# An antibody Fv against a bacterial YCII-related protein

We began with an antibody Fv seated against a largely helical face of its target, a bacterial YCII-related domain-containing protein. All the structures and binding outcomes here were computed, not measured.

Target: MKTVVIGESSGASMETIMSIYPRHKAVLDKYIESGEVIGVGPFADRGNMAIFKTRAAAEQFVKEDPFILEGMVKSFVIRDWMDEMLPG

Starting design: VH: QVQLVQSGAEVKKPGSSVKVSCKASGGTKFKFRMSWVRQAPGQGLEYLGWIYPNSGKTKYNEKFKGRVTITADKSTSTAYMELSSLRSEDTAVYYCARTELTDDSGNYFEYWGQGTMVTVSS VL: DVVMTQSPLSLPVTLGQPASISCRSSQSFVYWDNMPELYWFQQRPGQSPRRLIYKISTRDSGVPDRFSGSGSGTDFTLKISRVEAEDVGVYYCMQEVAYTWTFGQGTKLEIK

Predicted complex (target, then binder):
Amino acid sequence: MKTVVIGESSGASMETIMSIYPRHKAVLDKYIESGEVIGVGPFADRGNMAIFKTRAAAEQFVKEDPFILEGMVKSFVIRDWMDEMLPG
Amino acid sequence: QVQLVQSGAEVKKPGSSVKVSCKASGGTKFKFRMSWVRQAPGQGLEYLGWIYPNSGKTKYNEKFKGRVTITADKSTSTAYMELSSLRSEDTAVYYCARTELTDDSGNYFEYWGQGTMVTVSS
Amino acid sequence: DVVMTQSPLSLPVTLGQPASISCRSSQSFVYWDNMPELYWFQQRPGQSPRRLIYKISTRDSGVPDRFSGSGSGTDFTLKISRVEAEDVGVYYCMQEVAYTWTFGQGTKLEIK
Repeated sequence: MKTVVIGESSGASMETIMSIYPRHKAVLDKYIESGEVIGVGPFADRGNMAIFKTRAAAEQFVKEDPFILEGMVKSFVIRDWMDEMLPG
Repeated sequence: QVQLVQSGAEVKKPGSSVKVSCKASGGTKFKFRMSWVRQAPGQGLEYLGWIYPNSGKTKYNEKFKGRVTITADKSTSTAYMELSSLRSEDTAVYYCARTELTDDSGNYFEYWGQGTMVTVSS
Repeated sequence: DVVMTQSPLSLPVTLGQPASISCRSSQSFVYWDNMPELYWFQQRPGQSPRRLIYKISTRDSGVPDRFSGSGSGTDFTLKISRVEAEDVGVYYCMQEVAYTWTFGQGTKLEIK
């Protein structure tokens, strides 16, 4: 099982997003370093998704992420994904 | 003050493999990323991949499609890059780079090794 | 696939004069949270690359203030306000997108 955070953009200006992005990435890098994040990225159209090893990590991330805290994300959901990771 | 020291130059035949080491002196024991970049003679810089040594997470440039393997030994503060199925086009200087992660500020330090020349000749 | 295009590829400059290097990304990102992080590197003759600028405009430690970075979207610029002899070398822009690095082809700066 993995936990997924799916975020919807708030429509903030690109300038505002760019100014915050380095801090967002610094938070995410902590989760890459610890091994708690499995995958991250934007959807091709709008919003983003991050996949976490545990629900606890996902819940902590949403408390720390500058994009969420400073209103770049309009809304998000945290969902447990009963995944089957197929080999290579 | 962090120094990265890479292994010595290598001459290889096509079809063989090479493993380049990069040893750090100084710096943190955790919260860092190691990256590998190469430069063919007279050419620009080309990204190979990275590792976060604490978690073992890696990402590779898709151009190399399974020919590159990046590993790390935290106990010796050494990262490794292995390139298999060597071709003459793989002749290059191979660099390691270390990014010491900051907390949430988005500011971080970066250090580079001296480079390792790998020559692939038939 | 991201392509970074630098201009010019060769840049002869008179000592004490300004220099400007352009970098254009083929990535026209419309996605708010997949922002390119733009870097500038210097490689002096016979040396390893050295990071000059990160986060588009932030100078790395020990980089003289005559170096400045700017830009947004797909267009970025490195400026040297007064070129010194030690500035000879090749300059690379690099974009990090989705944890993947893509370098420009390099700009060779030479003293006339």

Numbering ran sequentially along each chain. Residues marked heavy or light belonged to the binder, and all others to the target.

The heavy loops gathered around Asp29, Lys30, Ile32 and Glu33. Light CDR-L1 covered the hydrophobic patch of Met14, Ile17, Met18 and Tyr21, while CDR-L3 met Lys25 and Asp29.

## Heavy p.Leu101Asn

Our first mutant put a polar amide in place of heavy Leu101, which lay against Asp29 and Glu33 from CDR-H3. With this edit, the binder was predicted to bind less tightly. No reliable pose emerged, though lost packing was a possible cause.

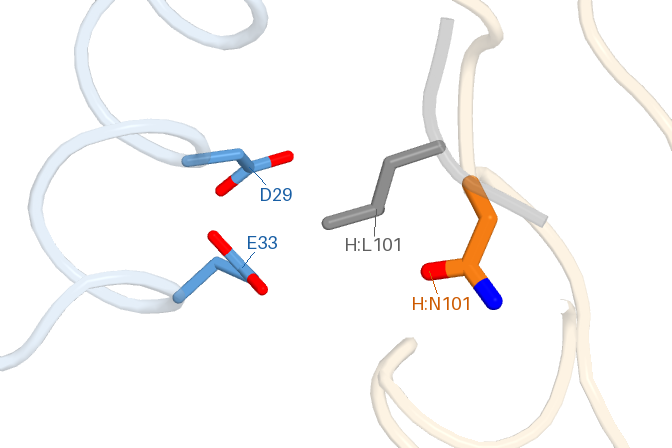
Heavy p.Leu101Asn overlaid on the earlier pose near Asp29 and Glu33, with the old side chain gray, the new one orange and target residues blue. Each close-up shows one of several predicted models, with close polar atoms joined by dashes; a bond that most other predictions lack is treated as absent in the text.

## Heavy p.Tyr52Arg

In CDR-H2, heavy Tyr52 hydrogen-bonded to Asp29 and leaned on Ile32 and Glu33. With arginine in its place, predicted engagement was worse than for the running best, still the starting design. The pose was uncertain, but positive charge apparently could not substitute for the ring, even beside acidic residues.

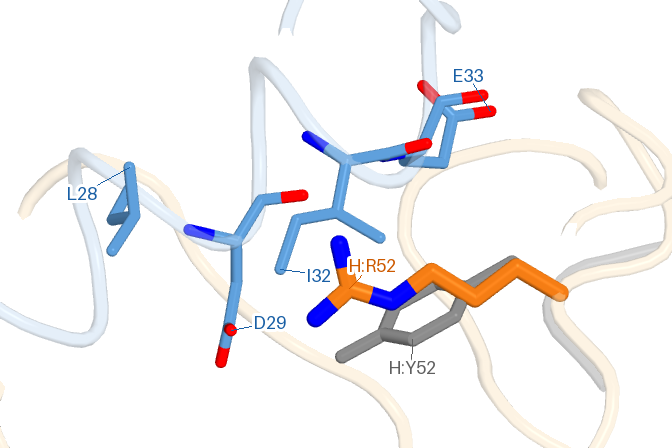
Heavy p.Tyr52Arg overlaid on the earlier pose, with target Leu28, Asp29, Ile32 and Glu33.

## Light p.Glu37Asp

Light Glu37, in CDR-L1, rested against Tyr21 and Lys25. Once aspartate was introduced, the modelled interaction weakened. We had no dependable pose, but since the charge was unchanged, shorter reach was a plausible reason.

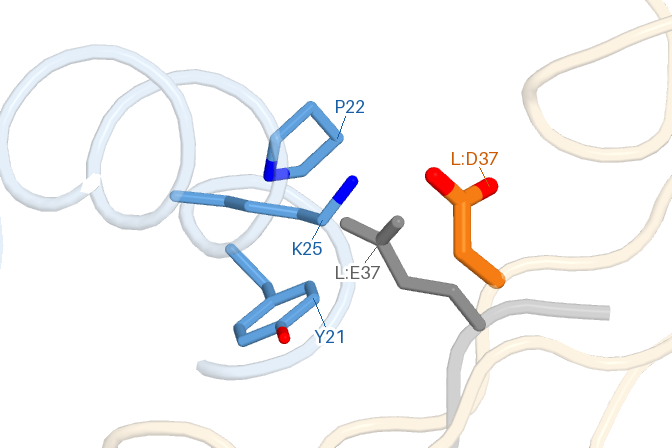
Light p.Glu37Asp with target Tyr21, Pro22 and Lys25.

## Light p.Trp32Arg and light p.Met35Ile

These CDR-L1 edits came together. Light Trp32 hydrogen-bonded to Ser9 and also touched Ile17, Asn48, Phe67 and Val73, while light Met35 covered the hydrophobic patch. With both edits, the binder was predicted to bind more tightly, and became the running best.

Light Ile35 covered the same patch, but light Arg32 found no lasting partner, and packing elsewhere against Pro42, Asn48 and Leu28 was lost. The contacts did not explain the gain, and neither edit could be credited alone.

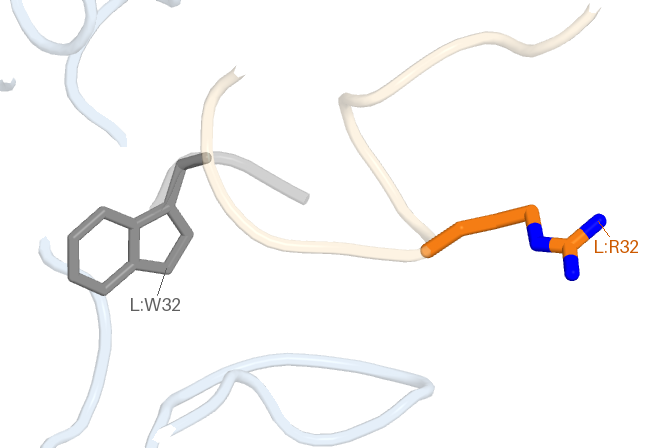
Light p.Trp32Arg, with the old binder overlaid on the new pose and no target residue near enough to draw.

## Heavy p.Ser105Met and heavy p.Tyr108Ala

Back in CDR-H3, heavy Ser105 only grazed Arg23, as heavy Tyr108 did Lys25. With methionine and alanine in their respective places, predicted engagement was far worse than for the running best. No trustworthy pose remained. The tyrosine may have supported the loop, or methionine may have crowded it.

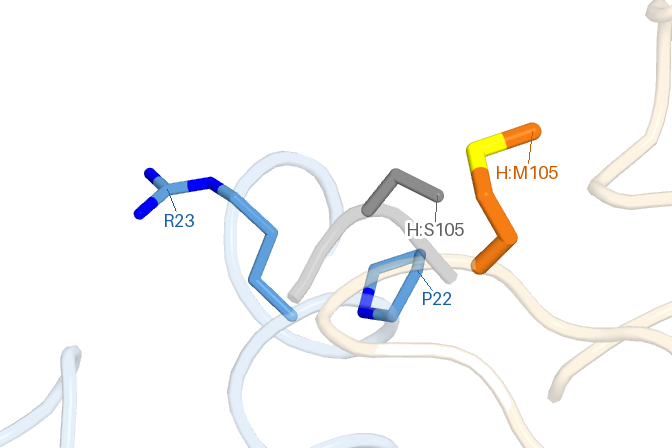
Heavy p.Ser105Met overlaid on the earlier pose, with target Pro22 and Arg23.

## Light p.Glu37Ile and light p.Tyr99Leu

Light Glu37 now formed a salt bridge with Lys25 besides touching Tyr21, and light Tyr99, in CDR-L3, lay against Lys25 and Ile32. Once isoleucine and leucine were introduced, the computed interaction weakened sharply. The pose was unresolved. Depriving Lys25 of an acidic partner was a plausible cost, though losing the ring could also have mattered.

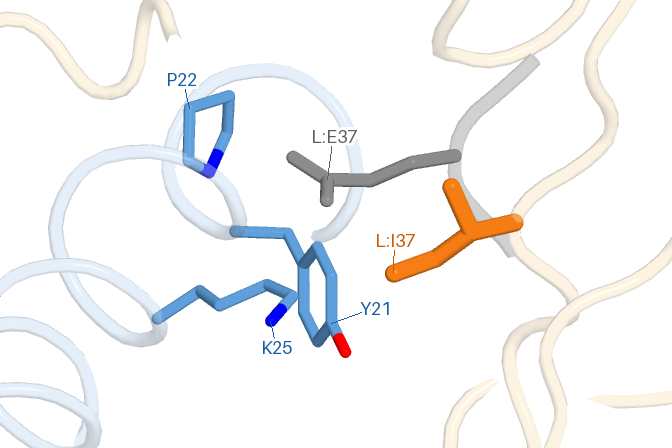
Light p.Glu37Ile with target Tyr21, Pro22 and Lys25.

## Heavy p.Tyr52Val

Heavy Tyr52 still bonded to Asp29 and covered Ile32 and Glu33. With valine there, the binder was predicted to bind far less tightly. There was no reliable pose, but alongside the arginine result, this suggested that the site suited a broad aromatic side chain.

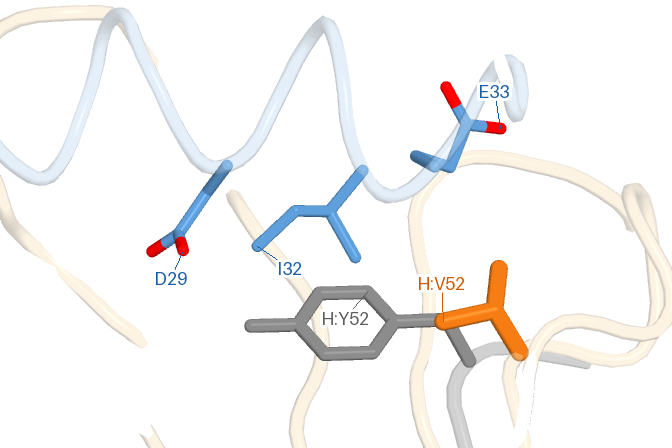
Heavy p.Tyr52Val with target Asp29, Ile32 and Glu33.

## Heavy p.Phe30Asn

In CDR-H1, heavy Phe30 scarcely reached Glu33. With asparagine in place, the target was predicted to be engaged better than by the running best, and the edit was kept.

Heavy Asn30 made no persistent contact, and heavy Tyr52 lost its hydrogen bond to Asp29, so the interface offered no explanation.

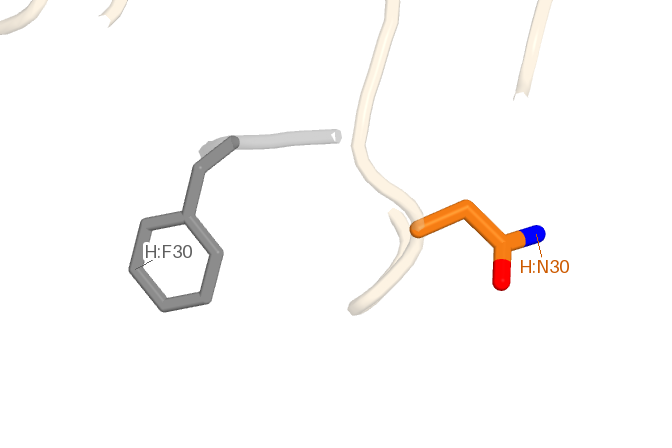
Heavy p.Phe30Asn, with the old binder overlaid on the new pose and no target residue within drawing range.

## Heavy p.Lys31His

Next door, heavy Lys31 rested on Glu33. Once histidine was introduced, the predicted interaction weakened greatly. The mutant could not be placed with confidence. Perhaps a flexible, positive side chain suited that acidic neighbourhood better than a mostly neutral ring.

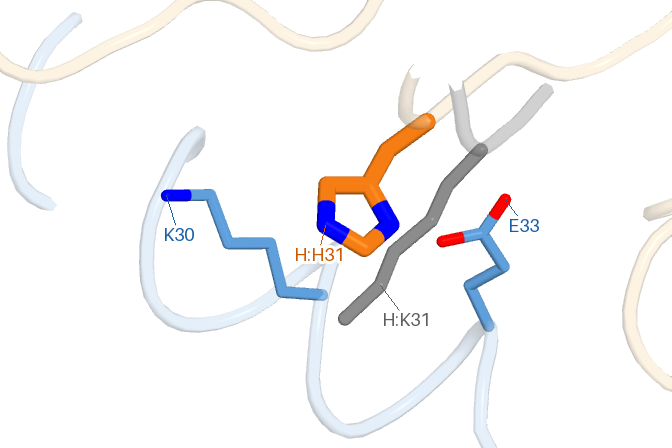
Heavy p.Lys31His with target Lys30 and Glu33.

## Heavy p.Leu101Pro

By now heavy Leu101 touched only Asp29. With proline there, the binder was expected to bind less tightly.

Heavy Pro101 had no stable contact, and heavy Asp104 left Val27, although heavy Tyr52 regained its bond to Asp29. Proline's short reach and constrained backbone probably fitted this loop poorly.

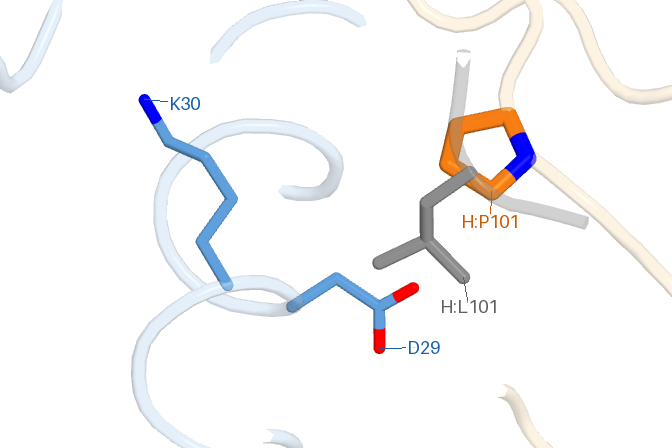
Heavy p.Leu101Pro with target Asp29 and Lys30.

## Heavy p.Leu101Arg

The same leucine, lying against Asp29, was then exchanged for arginine. With that edit in place, modelled engagement was better than for the running best, and this mutant took over.

Heavy Arg101 stretched along Ala26 and Lys30 and formed a salt bridge with Glu33. Heavy Tyr52 bonded to Asp29 again and heavy Lys57 met Gly35, while heavy Lys31 and heavy Asn54 stopped packing against Glu33. Arginine likely supplied both length and complementary charge, which asparagine and proline lacked.

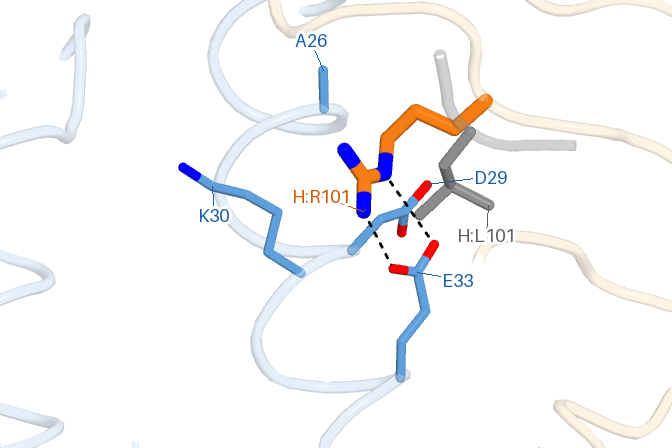
Heavy p.Leu101Arg with target Ala26, Asp29, Lys30 and Glu33.

## Heavy p.Ser55Met

Heavy Ser55, in CDR-H2, hydrogen-bonded to the backbone of Ile32, and its own backbone bonded to that of Glu33. Once methionine was introduced, the computed interaction weakened.

Heavy Met55 lay on Ser34 and Gly35 instead, and heavy Lys57 lost both Gly35 and its bond to the Val37 backbone. New light-chain packing against Met14 and Pro42 apparently did not repay the lost hydrogen bonds.

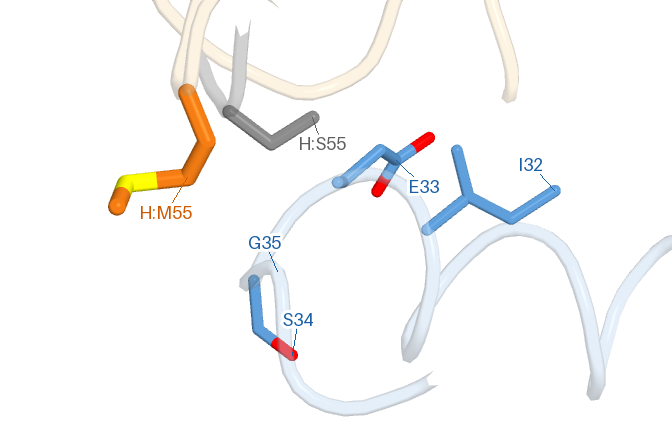
Heavy p.Ser55Met with target Ile32, Glu33, Ser34 and Gly35.

## Light p.Tyr99Arg

Light Tyr99 still sat against Lys25 and Ile32. With arginine there, the binder was predicted to bind far more tightly, and the edit was carried forward.

Light Arg99 preserved that packing, hydrogen-bonded to the Lys25 backbone and formed a salt bridge with Asp29. Its long stem probably stood in for the ring while its charged tip added polar partners.

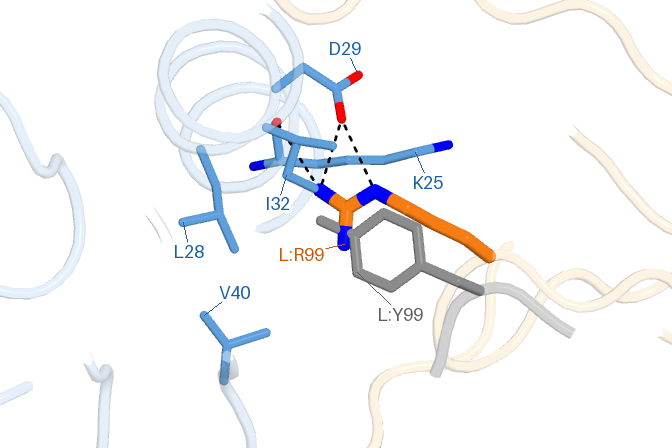
Light p.Tyr99Arg with target Lys25, Leu28, Asp29, Ile32 and Val40.

## Heavy p.Ser105Asn

Heavy Ser105 now skimmed Pro22, Arg23 and Ala26. With asparagine in place, the target was predicted to be engaged about as well as by the running best, so serine stayed. Contact remained just as faint, suggesting that either small polar residue could occupy this edge.

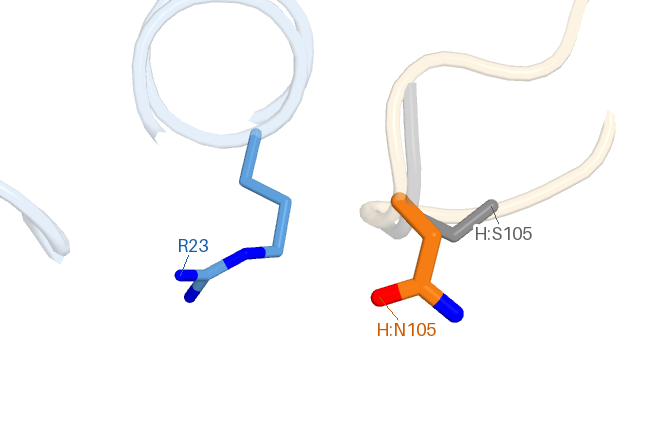
Heavy p.Ser105Asn with target Arg23.

## Heavy p.Arg101Tyr and light p.Ile35Met

Heavy Arg101 touched Ala26 and Lys30 and paired with Glu33, while light Ile35 covered Ile17, Met18 and Tyr21. Once tyrosine and methionine were introduced, the modelled interaction weakened markedly, and neither was kept.

Heavy Tyr101 lay on Asp29 and hydrogen-bonded to its backbone and to Glu33, and light Met35 extended to Met14. Among other shifts, heavy Arg33 paired with Asp29, while heavy Asp104 lost packing against Lys30. Losing the Glu33 salt bridge was a likely cost, but the edits were not separated.

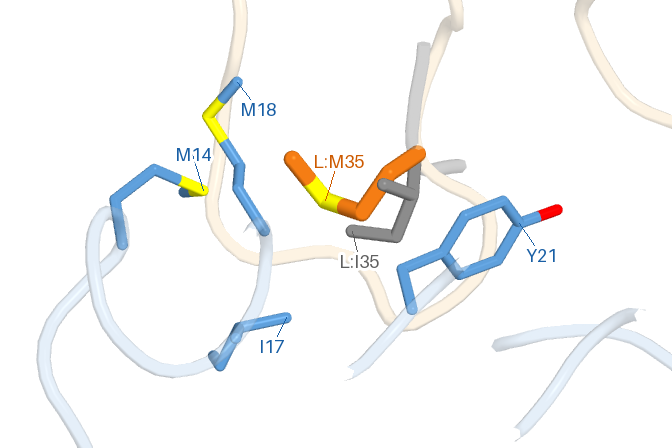
Light p.Ile35Met with target Met14, Ile17, Met18 and Tyr21.

## What the predictions favored

The best design overall combined light p.Trp32Arg, light p.Met35Ile, heavy p.Phe30Asn, heavy p.Leu101Arg and light p.Tyr99Arg. Its predicted binding was far better than the start's, and its interface was confidently modelled.

Final design: VH: QVQLVQSGAEVKKPGSSVKVSCKASGGTKNKFRMSWVRQAPGQGLEYLGWIYPNSGKTKYNEKFKGRVTITADKSTSTAYMELSSLRSEDTAVYYCARTERTDDSGNYFEYWGQGTMVTVSS VL: DVVMTQSPLSLPVTLGQPASISCRSSQSFVYRDNIPELYWFQQRPGQSPRRLIYKISTRDSGVPDRFSGSGSGTDFTLKISRVEAEDVGVYYCMQEVARTWTFGQGTKLEIK

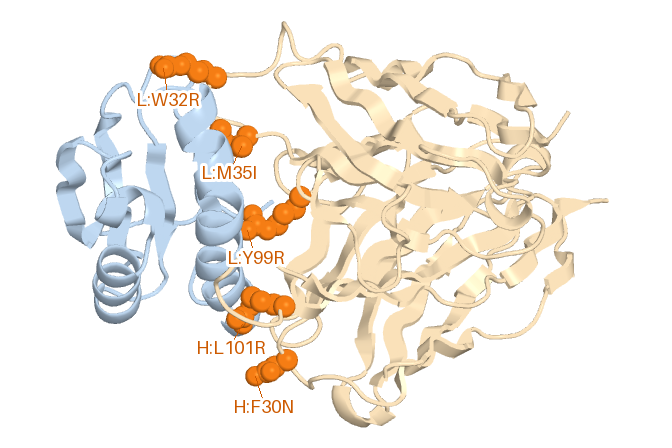
The final complex, with the target pale blue, the binder pale orange and side chains differing from the start as orange spheres.

So what did this target want? Above all, the predictions favored long, positive side chains that could lie along its helix and reach its acids: light Arg99 for Asp29 and heavy Arg101 for Glu33. Its lysines took acidic partners, with light Glu37 and light Glu96 at Lys25 and heavy Asp104 at Lys30. The favored design also held an aromatic ring at heavy 52, a small hydrogen-bonding residue at heavy 55 and a hydrophobic one at light 35.

The predictions argued against arginine or valine at heavy 52, methionine at heavy 55, histidine at heavy 31, asparagine or proline at heavy 101, and a shorter acid at light 37. More tentatively, they favored keeping heavy Tyr108, which ended up hydrogen-bonded to Asp29 but was replaced only alongside another edit.